The binder covers a strand-rich surface of the UPF0250 protein CL799_03335 from Gammaproteobacteria, along with an adjoining loop, the face of a helix and the start of the chain. All structures and binding outcomes described here are computed, and none has been tested experimentally.

Target sequence: MNKESLLEYPTEFPIKALGRKHPDFREHVLKVIAIHAQFDNENDVREQISSNGNFISVTVTFMAENQEQVDSIYQSLHEHELVLMVF

Starting binder, 93 residues: GKLITELRDVDSEEDLKKLKGSLAAVTLKDGTFLVRPFKDVTDDELTLDPDAGDPSATIPLKDIREAVFAVEYRDEDGRDVIIYALFRWRPPQ

In silico complex, binder last:
Amino acid sequence: MNKESLLEYPTEFPIKALGRKHPDFREHVLKVIAIHAQFDNENDVREQISSNGNFISVTVTFMAENQEQVDSIYQSLHEHELVLMVF
Amino acid sequence: GKLITELRDVDSEEDLKKLKGSLAAVTLKDGTFLVRPFKDVTDDELTLDPDAGDPSATIPLKDIREAVFAVEYRDEDGRDVIIYALFRWRPPQ
């Protein structure tokens, strides 16, 4: 991802996955990110429901060690069928 | 096909107009979060098409904290590609 190429690592990095509202969306997003990064499920995760209730976003903030890690997370999230956007 | 993604900054009305029809995830300064197809932009407003029973919306650009547009297309090799365009409103200097 081009926005990450000039970051100085290690760095705190928020990543957001957007999908249609689904009861398991949070769990699926967290499982994917946990393959590549460590974070606190209670303190490092934020959810937001769209104003009409049809979409959910999950933001995970983790300590990113390098660009390859971040790129791997983006790719893995995009491959998930429930994920519409990753930013 | 493989998914190829890229995130690009967009900071002009002219470039935003090229993104019409794309799905937009819009976060307002007051925390409001909207997801709609992008319809059009003017000097001072962003308009969004209705989606699944949700009405159209007109949003002053100055109220936007950020908007992300997902542009999907198929490349010449048959791969699915998503390009994300990021817009953040800034006051005039």

Initially, binder F33 and V35 lie against target L18 and F55, and binder L23, A25, V68 and A70 gather around target M85. Binder L3, T5, I82 and Y84 meet the target helix at H78. Each variant is built on the best design so far, called the template, and compared with it.

## Variant 1: V35→I

Judged against the template, the V35→I variant's predicted hold on the target is far looser. The valine, on the binder's third strand, rests against target L18 and F55. With isoleucine, the complex cannot be modelled reliably. The extra methylene may crowd a snug site, though no contacts are available to confirm this.

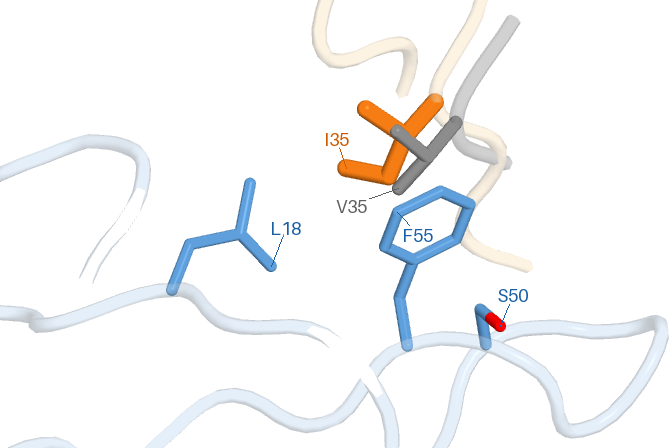
V35→I near target L18, S50 and F55, with the old side chain in gray, the new in orange and target residues in blue. Only one of the repeated predictions is pictured each time, with dashes for its possible hydrogen bonds; a bond that most other predictions lack is treated as absent in the text.

## Variant 2: A25→M

With A25→M, the binder likely ranks below the template in affinity. The alanine, on the second strand, touches target M85, whereas methionine reaches target K16 and F87 instead. The binder also moves on the target, and contacts from binder F33, V68 and Y84 are lost. In this setting, accommodating the longer chain seems to cost more than it returns.

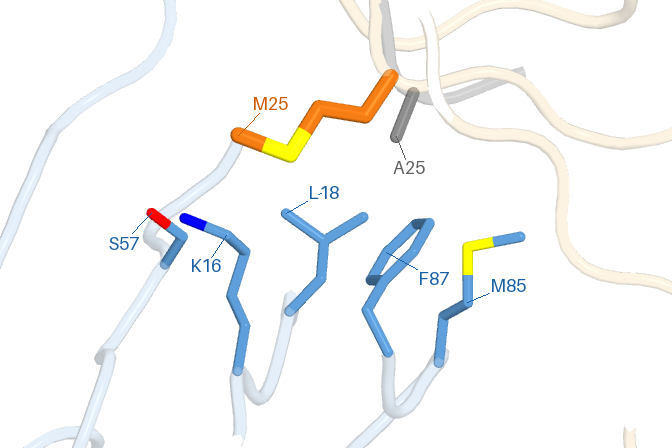
A25→M with target K16, L18, M85 and F87.

## Variant 3: T5→R

Introduced into the binder, T5→R improves the predicted affinity. The threonine, on the first strand, lies against target H78. Arginine instead forms a salt bridge with target E4 and both contacts and hydrogen-bonds to target Y74. Binder D9 also pairs with target K3. These gains plausibly outweigh lost hydrogen bonds to target N52 and H78 and the approach of binder R88 to the similarly charged K3. R5 enters the template.

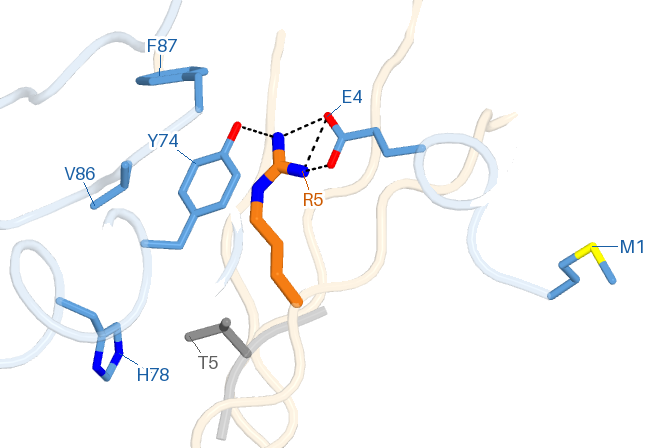
T5→R with target E4, Y74, H78 and V86.

## Variant 4: V35→I, V68→N and Y84→T

If V35→I, V68→N and Y84→T are applied together, binding is expected to fall sharply. In the template, binder V68 touches target F87, while binder Y84 lies along target M85 and V86 and hydrogen-bonds to the V86 backbone. The variant yields no dependable arrangement of the two proteins. V35→I has that effect alone, so the other changes cannot be assessed.

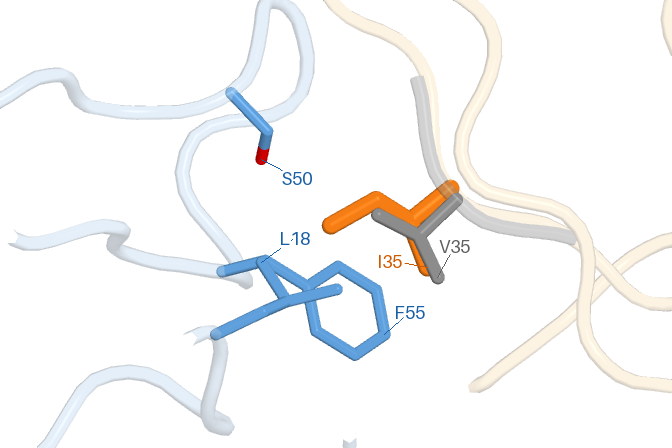
V35→I, one of this variant's changes, near target L18, S50 and F55.

## Variant 5: A52→D

Against the template, the A52→D variant's modelled hold is neither appreciably firmer nor looser. This loop alanine only grazes target N54, and the aspartate only grazes target R20. The opposite charges form no salt bridge, consistent with a peripheral position. The template keeps A52.

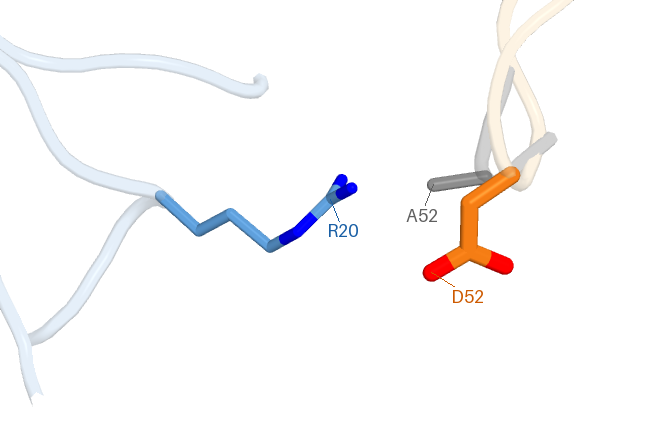
A52→D beside target R20.

## Variant 6: A70→K

With A70→K, the binder likely ranks above the template in affinity. Like alanine, this sixth-strand lysine touches target M85, but it adds a hydrogen bond to the backbone of target L84. Its hydrocarbon stem and terminal amine appear to suit a nonpolar side chain beside an available backbone carbonyl. Binder L7 also gains a backbone hydrogen bond to target N2, and binder Y84 reaches target F87. K70 is carried forward.

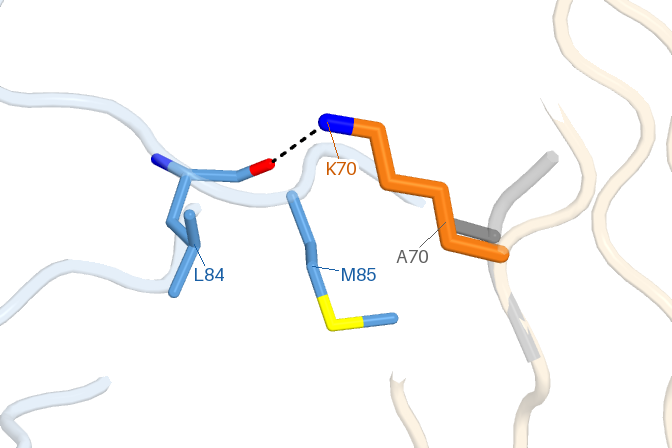
A70→K with target L84 and M85.

## Variant 7: D80→A

Introducing D80→A leaves the predicted affinity essentially conserved. The aspartate, on the seventh strand, hydrogen-bonds to target H78, while alanine makes no lasting contact. That bond seems to contribute little, perhaps because water can replace it. The template is unchanged.

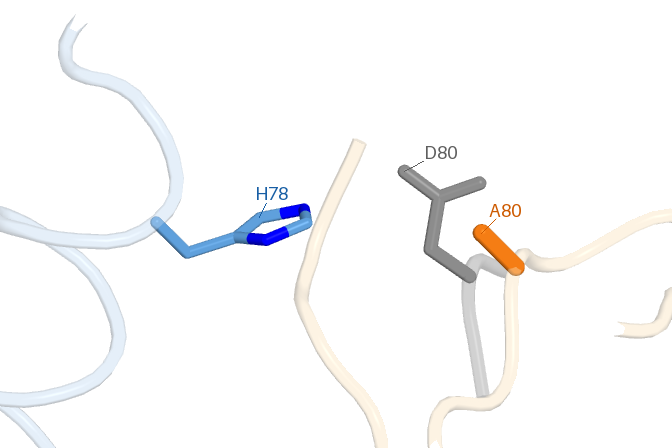
D80→A beside target H78.

## Variant 8: F33→W, A52→I and Y84→L

If F33→W, A52→I and Y84→L are applied, predicted binding drops steeply. Tryptophan keeps the contacts of binder F33 with target L18, Q48, I49, S50, F55, I56 and S57, and adds a hydrogen bond to the I49 backbone. Binder I52 stays clear of the target. Binder L84 merely brushes target H78, giving up the tyrosine's contacts with target M85 to F87 and its bond to the V86 backbone. Binder R5 also loses its bond to target Y74. Removing the tyrosine is a plausible cause, but is not tested alone.

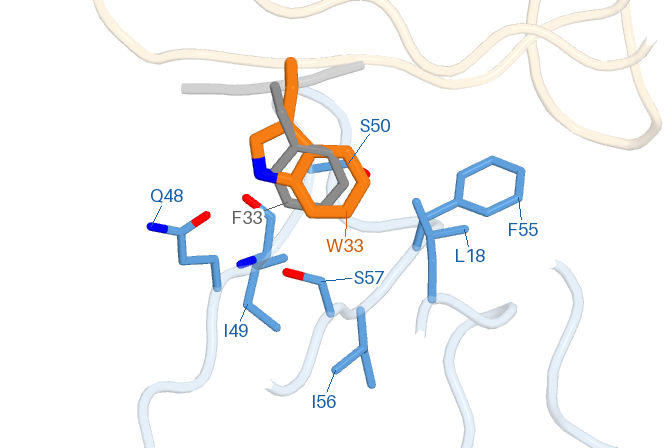
F33→W, one of this variant's changes, with target L18, Q48, I49, S50 and F55.

## Variant 9: A25→M

Compared with the template, which now carries R5 and K70, the A25→M variant's computed hold is about as firm. Methionine this time keeps target M85 while adding K16, L18 and F87. Lost backbone hydrogen bonds from binder L3 and L7, to target Q75 and N2 respectively, may offset the broader coverage. The template retains A25.

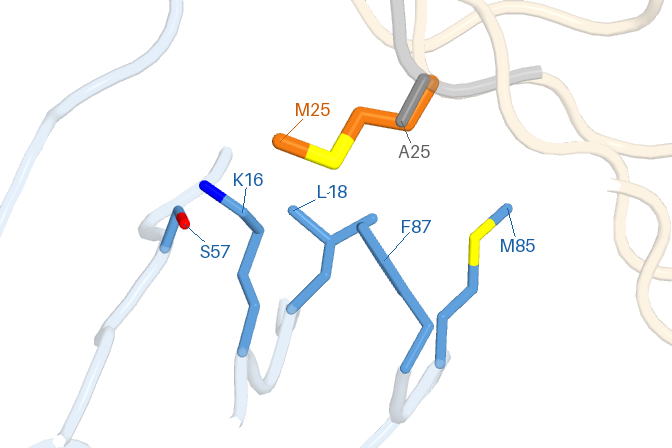
A25→M among target K16, L18, M85 and F87.

## Variant 10: E6→K, F33→N and D51→E

With E6→K, F33→N and D51→E, the binder likely ranks far below the template in affinity. Binder N33 preserves the backbone bonds to target S51 and hydrogen-bonds to target Q48, but the ring's broad packing disappears. Binder E51 trades the aspartate's salt bridge with target R20 for contact with target F55, and binder K6 only skims target N2 and E4. Losing the ring probably matters, although the effects cannot be separated.

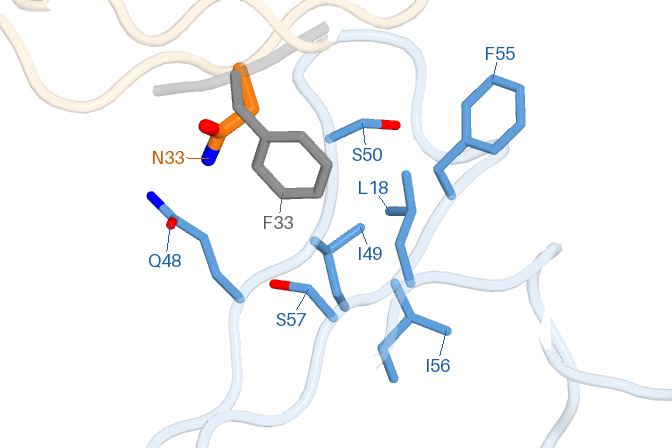
F33→N, one of this variant's changes, with target L18, Q48, S50 and F55.

## Variant 11: E6→Y

Introduced alone, E6→Y compromises the predicted affinity. The first-strand glutamate rests against target N2, whereas tyrosine finds no stable partner. Binder L3 loses contact with target Y74 and Q75, and binder L7 loses its bond to N2, suggesting that the ring unsettles this end of the binder.

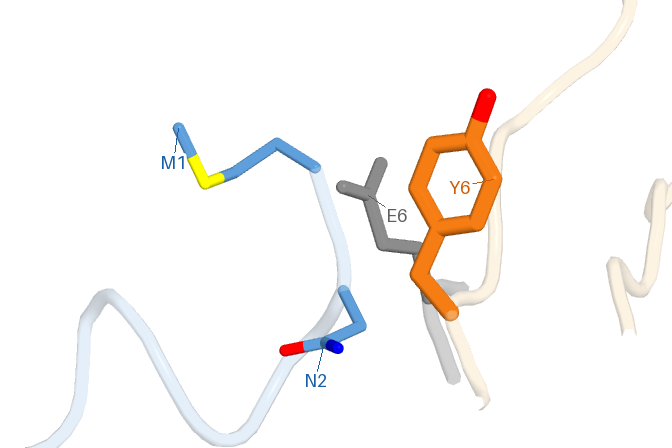
E6→Y near target M1 and N2.

## Variant 12: R5→I

If R5→I is applied, binding is predicted to go down. In the current template, the arginine pairs with target E4 and hydrogen-bonds to target Y74 and the V86 backbone. Isoleucine touches target Y74 and H78 but can make none of these polar links. Binder Y84 regains its bond to H78, apparently without compensating.

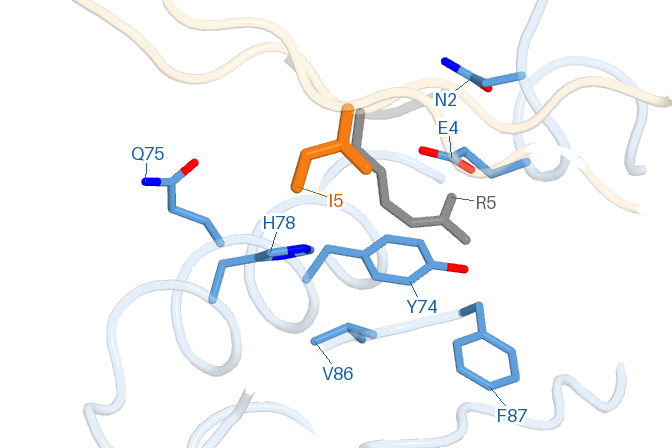
R5→I with target E4, Y74, H78 and V86.

## Variant 13: R5→K

Relative to the template, the R5→K variant's predicted hold is looser. Lysine keeps the charge and the contact with target Y74, yet loses the salt bridge and hydrogen bonds. Binder D9 also parts from target K3. The site seems to need arginine's longer reach and branched guanidinium group, which can engage several partners at once.

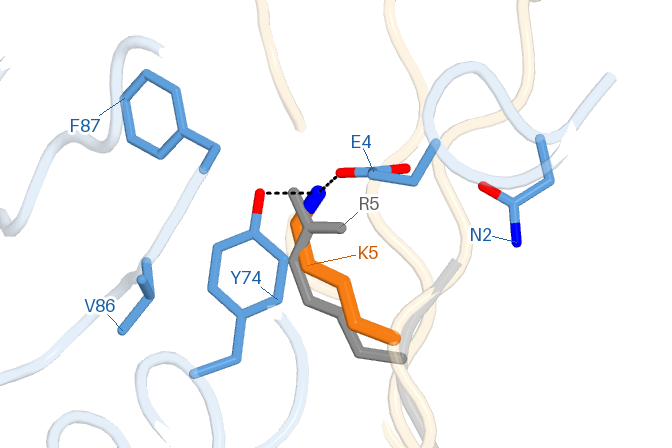
R5→K with target E4, Y74 and V86.

## Variant 14: D80→L

With D80→L, the binder likely ranks alongside the template in affinity. Leucine replaces the hydrogen bond to target H78 with a glancing contact. As with alanine, the result suggests that this position contributes little, and the template keeps D80.

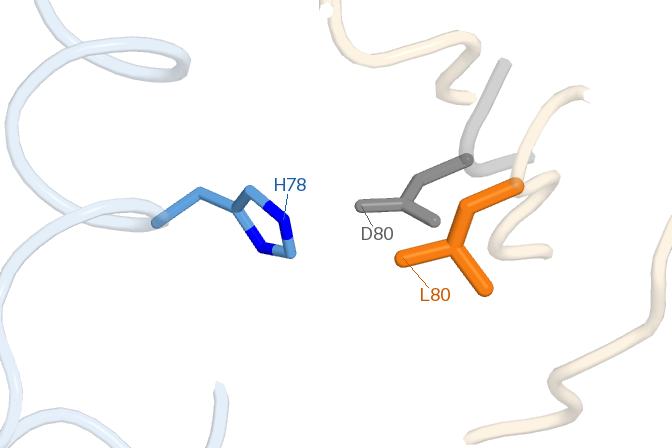
D80→L beside target H78.

## Variant 15: K2→E, L7→I and F33→T

Introduced together, K2→E, L7→I and F33→T severely compromise the predicted affinity. Binder E2 loses the lysine's faint contact with target Q75, and binder I7 lacks the backbone bond to target N2. Binder T33 retains the bonds to target S51 but otherwise touches only target S50. Backbone pairing again survives while the aromatic packing goes, which points to the ring without isolating it.

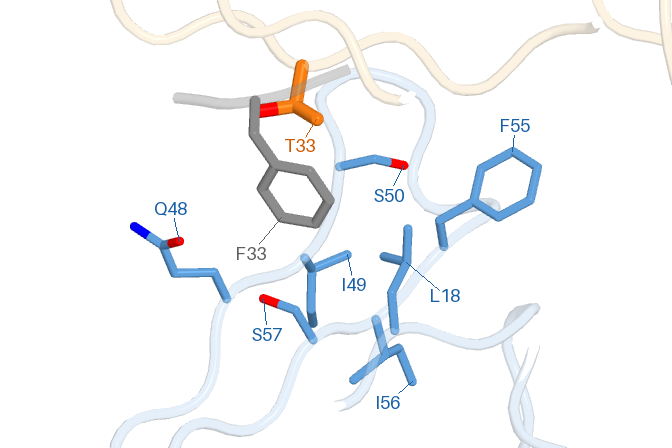
F33→T, one of this variant's changes, with target L18, Q48, S50 and F55.

## Variant 16: L3→V, A25→M and L86→I

If L3→V, A25→M and L86→I are applied, binding is expected to go up. Binder V3, in the opening loop, keeps the backbone bond to target Q75 and the contact with H78, but no longer reaches Y74. Binder M25 spans target K16, L18, M85 and F87. Binder residue 86 makes no persistent target contact in either form. Methionine alone gives no predicted gain on this template, so the benefit appears to involve one or both other changes, in a way the contacts do not explain. All three are kept.

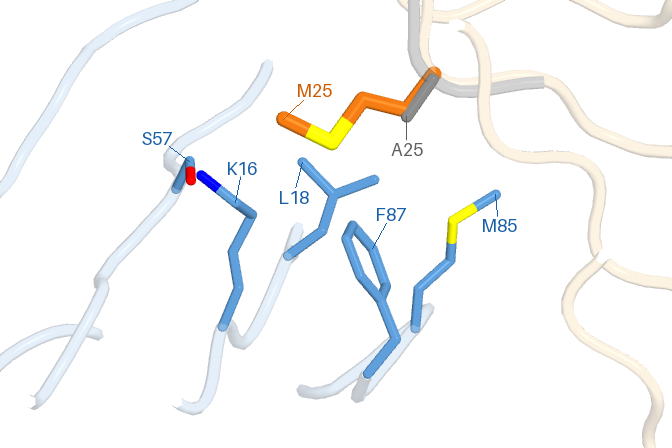
A25→M, one of this variant's changes, with target K16, L18, M85 and F87.

## The resulting design

The best design overall is variant 16, carrying L3→V, T5→R, A25→M, A70→K and L86→I. It is predicted to bind far better than the starting design, and its interface is modelled with confidence.

Final sequence: GKVIRELRDVDSEEDLKKLKGSLAMVTLKDGTFLVRPFKDVTDDELTLDPDAGDPSATIPLKDIREAVFKVEYRDEDGRDVIIYAIFRWRPPQ

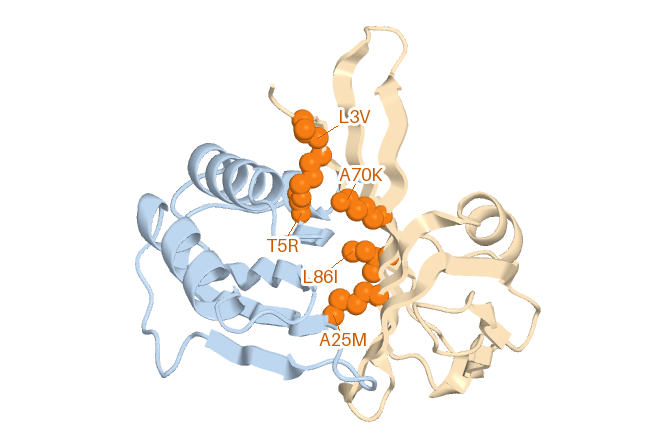
The final complex, with the target in pale blue, the binder in pale orange and side chains that differ from the start as orange spheres.

## What the target favors

The predictions favor arginine at binder position 5, linking target E4, Y74 and the V86 backbone, and lysine at position 70, lying along target M85 to reach the L84 backbone. Around target L18 and F55, they favor valine at binder position 35 and phenylalanine at 33, whose backbone pairs with target S51. Tyrosine at binder position 84 appears to suit target M85 to F87, although the evidence for positions 33 and 84 comes only from combined changes.

Methionine at binder position 25 covers more of the target's strands, but its value depends on the surrounding sequence. Positions 52 and 80 tolerate the single changes tried. The predictions argue against isoleucine at 35, isoleucine or lysine in place of R5, tyrosine at 6 and, less conclusively, replacing the rings at 33 and 84 with smaller side chains.